# Substitutions in a minibinder against a bacterial DUF2780 protein

The target is a bacterial DUF2780 domain-containing protein.

Target sequence: MELIEMLTSQLGVTEEQAKGGSGLIFKMAKDKLQGEEFSQVADAVPDIEGMISSAPKAGVIGGLTSLLGGKAGHLAGLASGFKHLDLGGDMVGKFVPVILSFVQSKGGEGVKNILEKVMK

Starting minibinder: MTLVERGADEVSAFYELYMFAKENAEEYELELVREYESDFLEFKRKIWNLLNDEERIEFLRLFYEAIQ

Every structure and outcome here reflects how a prediction model sees the interface, and none comes from an experiment.

## 1. E10Q and E16L

The first mutant carries E10Q and E16L, both in helix 1, and ranks far worse than the starting design. Binder E10 hydrogen-bonds to the backbone of target G63, L64 and T65, while binder E16 forms a salt bridge with target K83 and a hydrogen bond to the G89 backbone. With both carboxylates gone, the model cannot place the binder reliably, and either loss could be responsible. The start remains the current lead.

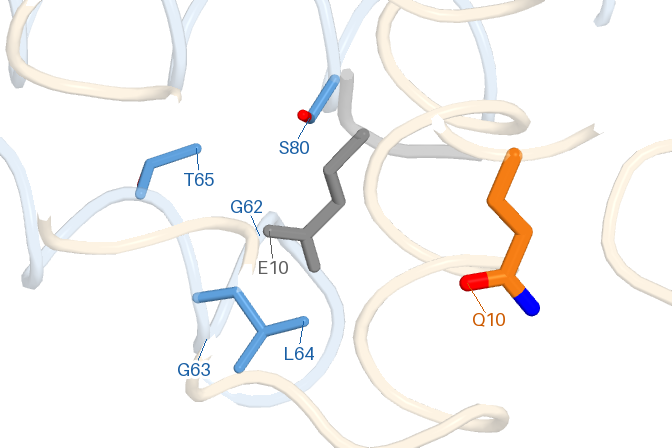
E10Q laid onto the earlier pose near target G62, G63, L64 and T65, with the old side chain gray, the new one orange and target residues blue. Only one of the repeated predictions is pictured each time, with dashes for its possible hydrogen bonds; a bond that most other predictions lack is treated as absent in the text.

## 2. A13W

With A13W, the modelled interface deteriorates sharply. The helix 1 alanine sits against target A79 and K83, whereas the tryptophan mutant has no dependable docking. An indole probably needs more room than this close approach of helices allows.

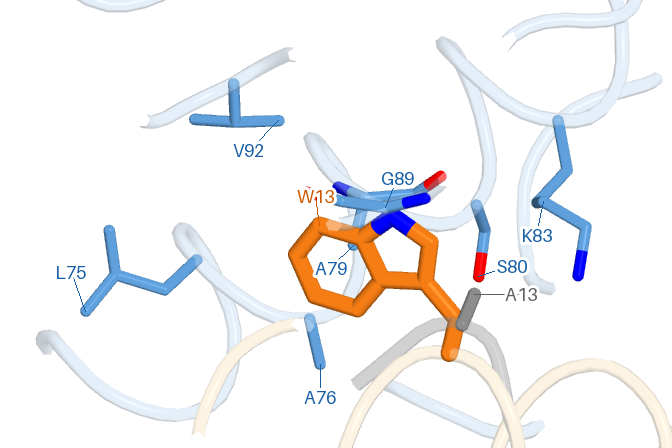
A13W superposed on the earlier pose, among target A76, A79, S80 and K83.

## 3. G7T and S12W

G7T with S12W makes the binder far less likely to bind, by the model. Both original helix 1 residues are marginal contacts, G7 grazing target L64 and S12 grazing target K83. Added bulk could crowd the interface, but the mutant's placement is uncertain, and such light contacts do little to explain the drop.

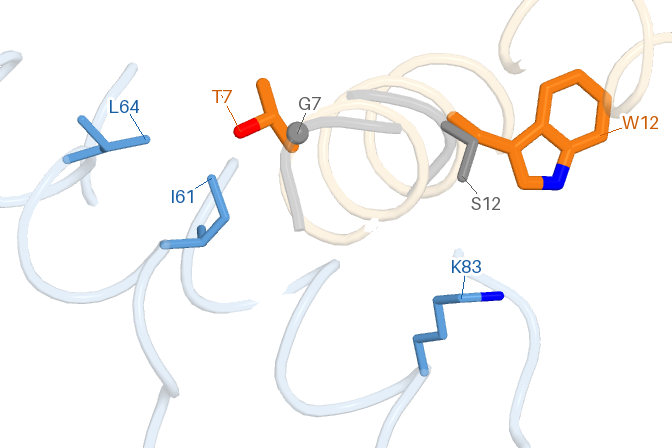
G7T and S12W beside target I61, L64 and K83.

## 4. L3R and L17F

Pairing L3R with L17F gives a much worse ranking. These leucines lie far apart on binder helix 1, L3 against target L64 and L17 against target A79 and V92. One substitution brings charge to a nonpolar contact, and the other enlarges a hydrophobic side chain. No trustworthy complex emerges, and this mutant cannot separate the two effects.

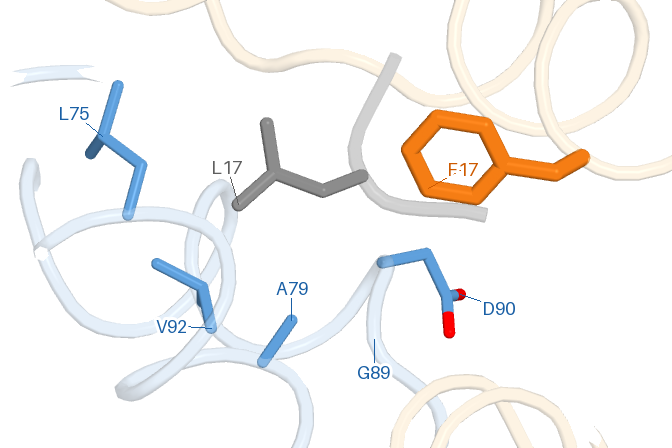
L17F laid onto the earlier pose, near target L75, A79 and V92.

## 5. Y36A and F43H

The helix 2 substitutions Y36A and F43H cause a large deterioration in the modelled interface. Binder Y36 leans on target L75, and binder F43 covers target L64, T65, L68 and A76. Alanine removes one ring and histidine makes the other smaller and more polar, so lost hydrophobic contact may be why the model no longer settles on a binding mode.

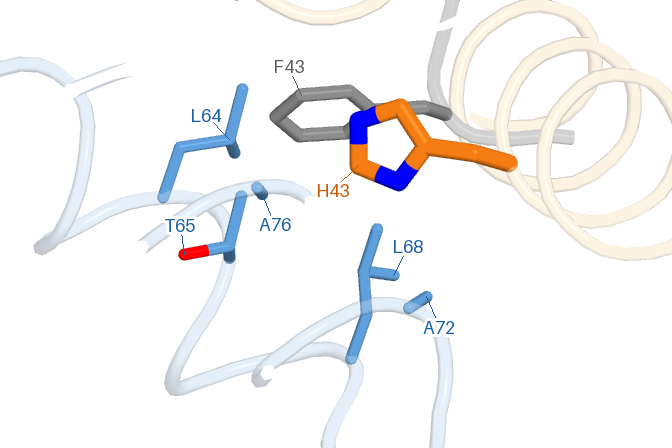
F43H surrounded by target L64, T65, L68, A72 and A76.

## 6. F20K

F20K on its own ranks far worse. The helix 1 phenylalanine lies across target D90, G93 and K94, and the lysine mutant is not docked with any certainty. Lysine could in principle pair with D90, but it would also approach K94, and a flat ring probably suits the shallow surface over a glycine better.

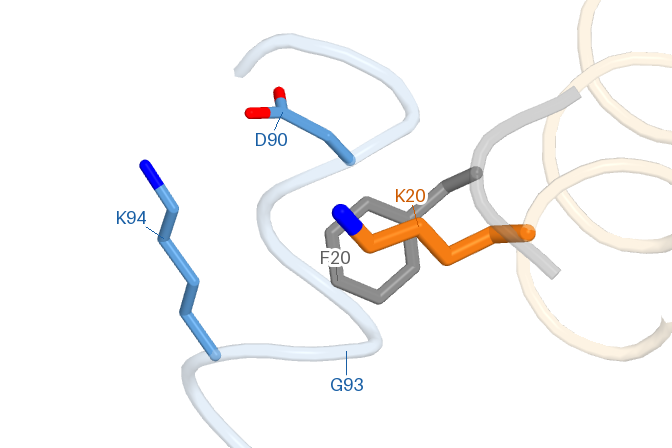
F20K opposite target D90, G93 and K94.

## 7. E10K and F43Y

By the model, a mutant with E10K and F43Y is much less likely to bind. Its position on the target is unresolved, so only the old contacts offer clues. Lysine cannot accept the hydrogen bonds that binder E10 takes from the target backbone, and tyrosine adds a hydroxyl to the largely nonpolar patch around target L64 and L68. Either could be costly.

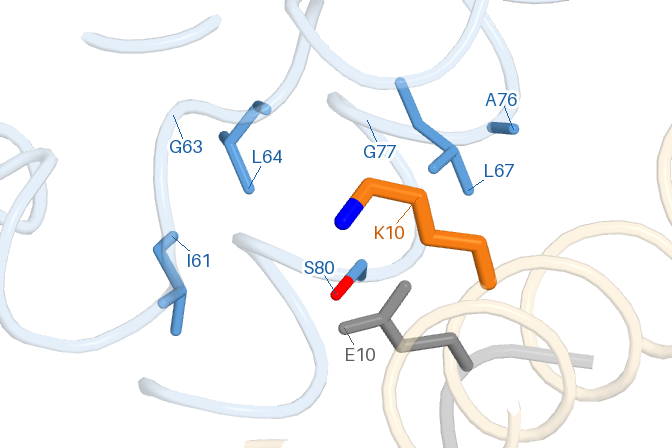
E10K with target G63, L64, A76 and S80 nearby.

## 8. A13Y and F20I

The ranking falls steeply when A13Y and F20I are combined, and the predicted complex becomes unreliable. Tyrosine may crowd target A79 and K83, as suspected for tryptophan at binder position 13. Isoleucine, meanwhile, puts a branched side chain where a flat ring covered target G93. Their separate costs are unknown.

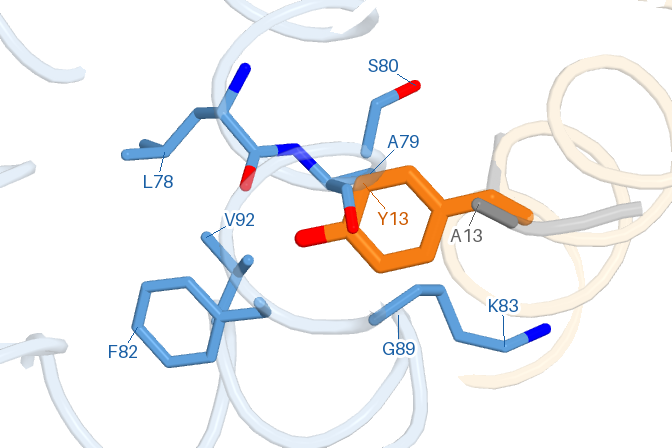
A13Y superposed on the earlier pose, near target A79, F82, K83 and V92.

## 9. E42R

E42R ranks better and becomes the current lead. The helix 2 glutamate simply rests against target L68, while arginine keeps that contact and adds a hydrogen bond to the L68 backbone. Its guanidinium can donate to a carbonyl, which a carboxylate cannot, and this plausibly explains the gain. Binder K46 loses its hydrogen bond to the backbone of target L67 in the exchange.

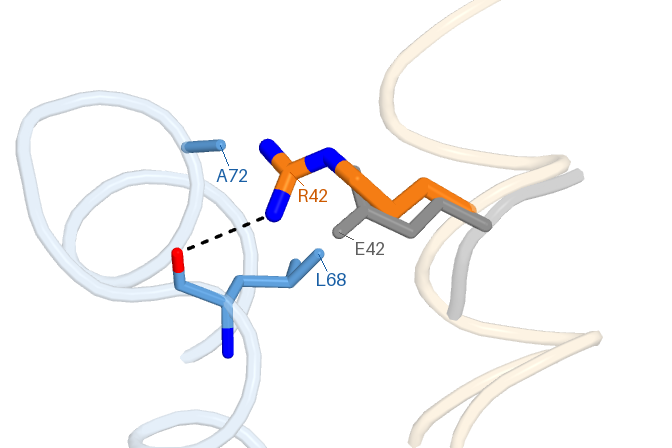
E42R next to target L68 and A72.

## 10. E10I

Adding E10I to the new lead makes the modelled interface deteriorate severely. In this lead, binder E10 nestles against target G62, L64 and T65 and hydrogen-bonds to their backbone. Isoleucine offers only nonpolar contact, and the docking becomes uncertain. As a lone substitution, it shows that the glutamate matters to the prediction, most likely through those hydrogen bonds.

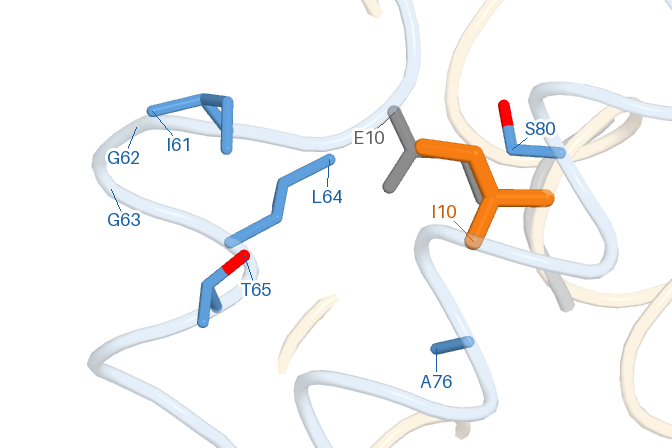
E10I beside target G62, G63, L64 and T65.

## 11. E10L and L17N

Together, E10L and L17N rank far below the current lead. Leucine at binder position 10 cannot replace the hydrogen bonds to the target backbone, and asparagine at 17 presents a polar amide to target A79 and V92. The model finds no convincing arrangement. Losing E10 might suffice, so little can be concluded about N17.

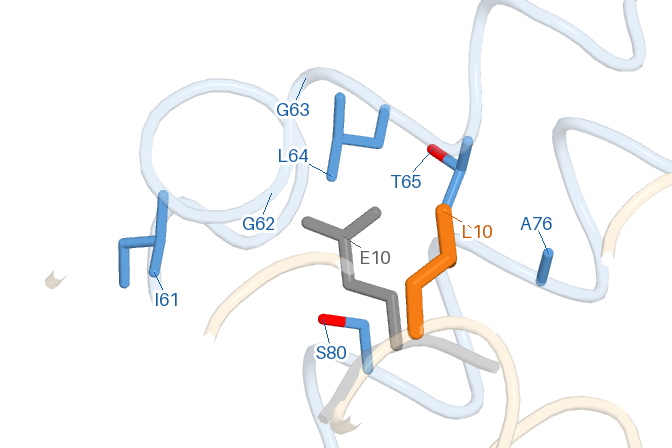
E10L laid onto the earlier pose, by target G62, G63, L64 and T65.

## 12. F20Y

F20Y leaves the ranking essentially unchanged and is not carried forward. Tyrosine covers target D90, G93 and K94 just as phenylalanine does, although binder Y36 loses a hydrogen bond it makes to the backbone of target M119 in the lead. Set beside F20K, this suggests that the ring is what counts, with no net benefit from a hydroxyl.

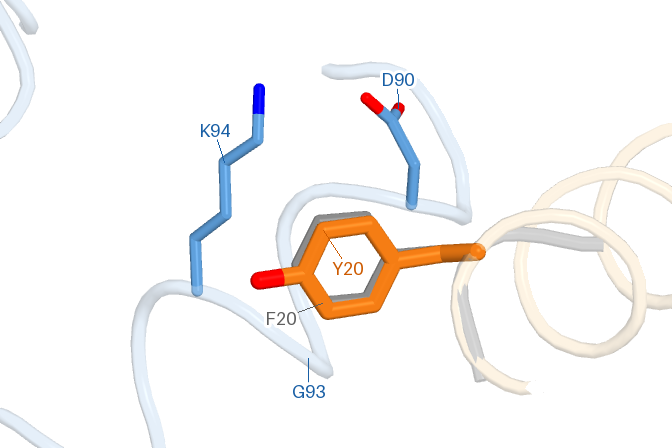
F20Y against target D90, G93 and K94.

## 13. E10M and E16N

With E10M and E16N, the model judges binding far less likely and cannot orient the binder with confidence. Methionine is another nonpolar replacement for the carboxylate that engages the target backbone. In the current lead, binder E16 hydrogen-bonds to the backbone of target G89, close to target D90. Asparagine would remove that like-charge pairing but may be too short for the bond, and its effect is not isolated.

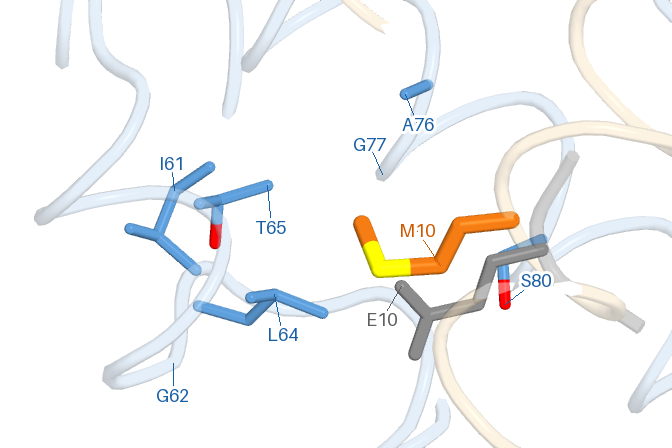
E10M among target I61, G62, L64 and T65.

## 14. Y64R

The Y64R mutant ranks about level with the current lead, which stays in place. Binder position 64 lies in helix 3, and neither side chain there touches the target consistently. Elsewhere, binder Y36 loses its hydrogen bond to target M119 and binder F43 its contact with target A76, apparently at little cost.

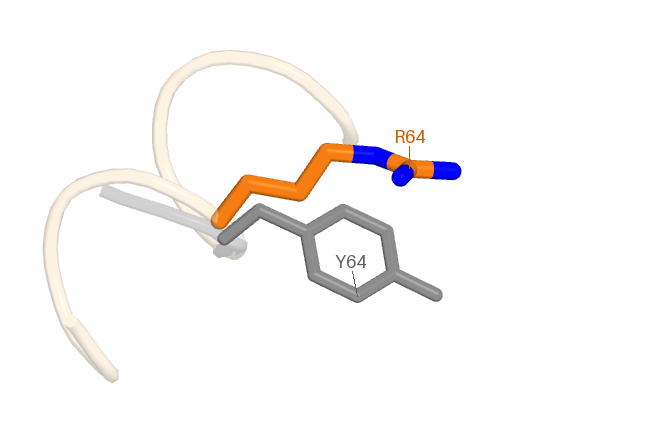
Y64R, with no target residue near enough to be drawn.

## 15. L17F and W48Y

The modelled interface improves with L17F and W48Y, and both join R42 in the current lead. Binder F17 keeps leucine's contact with target V92 but trades target A79 for the larger L75. Position 48 in helix 2 has no persistent target contact before or after. A better hydrophobic fit at 17 is plausible, though neither substitution is tested alone. Since F17 is tolerated here, L3R becomes the stronger suspect in mutant 4.

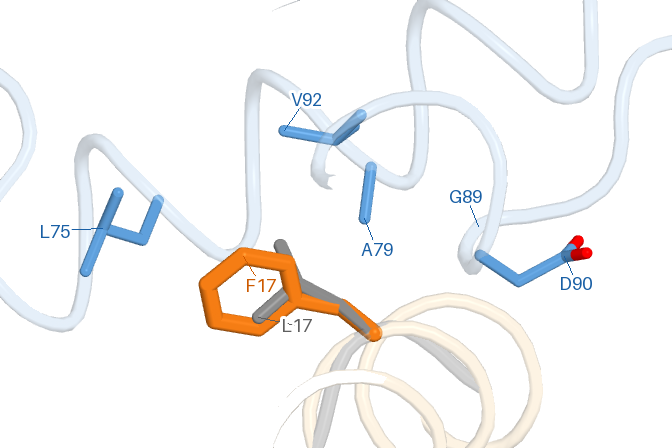
L17F near target L75, A79 and V92.

## 16. I47V and Y64R

I47V with Y64R is more likely to bind, by the model, and both are carried forward. Valine, one carbon smaller, preserves the helix 2 contact with target L64, while binder R64 again has no lasting contact. Y64R alone was neutral on the previous lead, which points to I47V or to the combination. The contacts do not explain the gain.

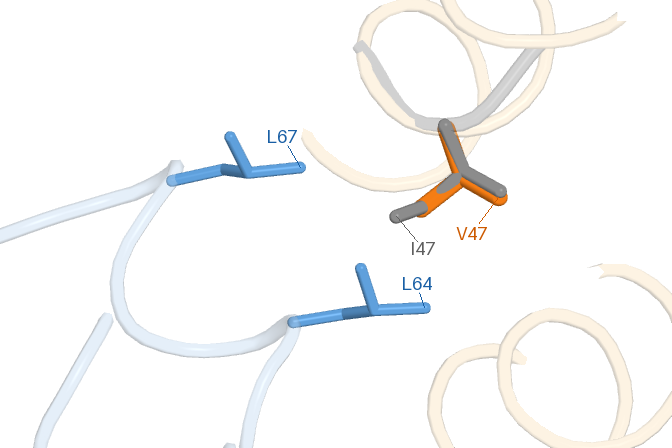
I47V alongside target L64 and L67.

## 17. E29K and L32F

Introducing E29K and L32F into helix 2 gives a far worse ranking. Binder E29 has no regular partner on the target, but K29 comes close to target K112. At binder position 32, the contact moves from target K120 to M119. Binder Y28 also picks up target K94, while binder F43 loses target A76. Repulsion between the lysines, a shift caused by the larger ring, or both could account for the result.

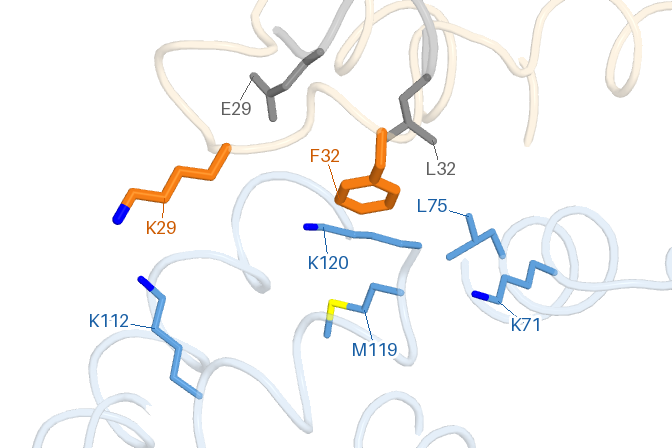
L32F and E29K with target K112, M119 and K120.

## 18. F17N and F43Y

Under F17N and F43Y, the modelled interface deteriorates greatly, leaving no well-defined complex. Binder F17 lies against target L75 and V92, and binder F43 against target L64, T65, L68 and A76. Both substitutions bring polar groups to mostly nonpolar surfaces, where burying them is probably expensive. Each has appeared in another poorly ranked pair, but never alone.

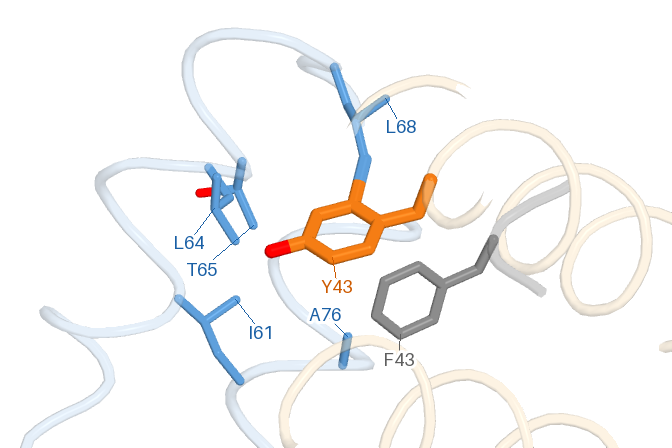
F43Y among target L64, T65, L68 and A76.

## 19. E16R and D53S

The mutant with E16R and D53S ranks much worse than the current lead. Binder R16 still touches target G89, but glutamate's hydrogen bond to that backbone and its salt bridge with target K83 are gone. Position 53 in helix 3 makes no consistent target contact either way. The charge reversal is thus the likelier cause, despite the nearby target D90, though D53S cannot be excluded.

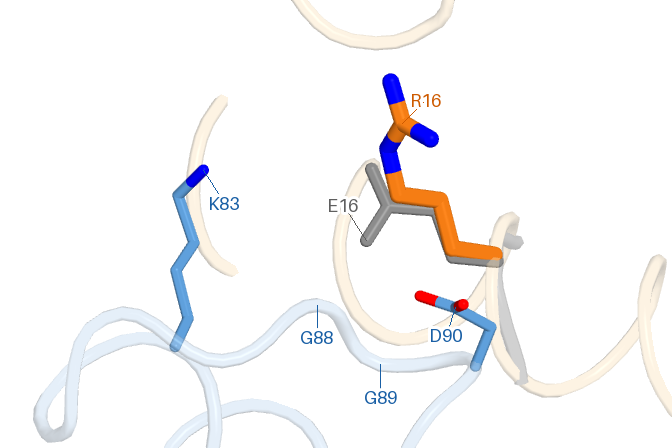
E16R near target K83, G88, G89 and D90.

## The best design and what the target favors

The best design is mutant 16, which carries L17F, E42R, I47V, W48Y and Y64R. It ranks far better than the start, and its interface is predicted with confidence.

Final sequence: MTLVERGADEVSAFYEFYMFAKENAEEYELELVREYESDFLRFKRKVYNLLNDEERIEFLRLFREAIQ

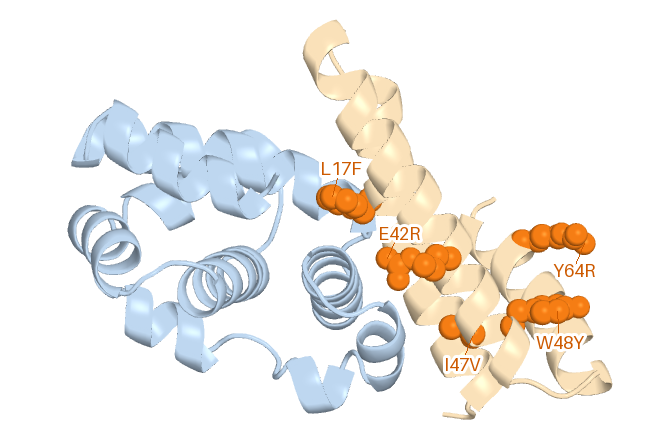
The whole final complex, with the target pale blue, the binder pale orange and side chains that differ from the start as orange spheres.

The predictions favor a largely hydrophobic face on binder helices 1 and 2, held by a few polar anchors. The clearest anchor is E10, which accepts hydrogen bonds from the backbone of target L64 and T65, and every mutant lacking it ranks far worse. Arginine is preferred to glutamate at binder position 42, where it reaches the backbone of target L68. Glutamate also appears to suit position 16, facing target K83 and G89, though that evidence comes only from paired substitutions.

Among the nonpolar contacts, the model favors a small residue at binder position 13 and an aromatic ring at 20. The best design sets F17 against target L75 and V92, F14 and Y36 against target L75, and L3, F43 and V47 around target L64, although these are not tested individually.

The predictions argue most directly against replacing binder E10, adding a bulky ring at 13 or putting lysine at 20. More tentatively, they discourage polar groups at 3, 17 and 43, and positive charge at 16 or 29, near target K83 and K112.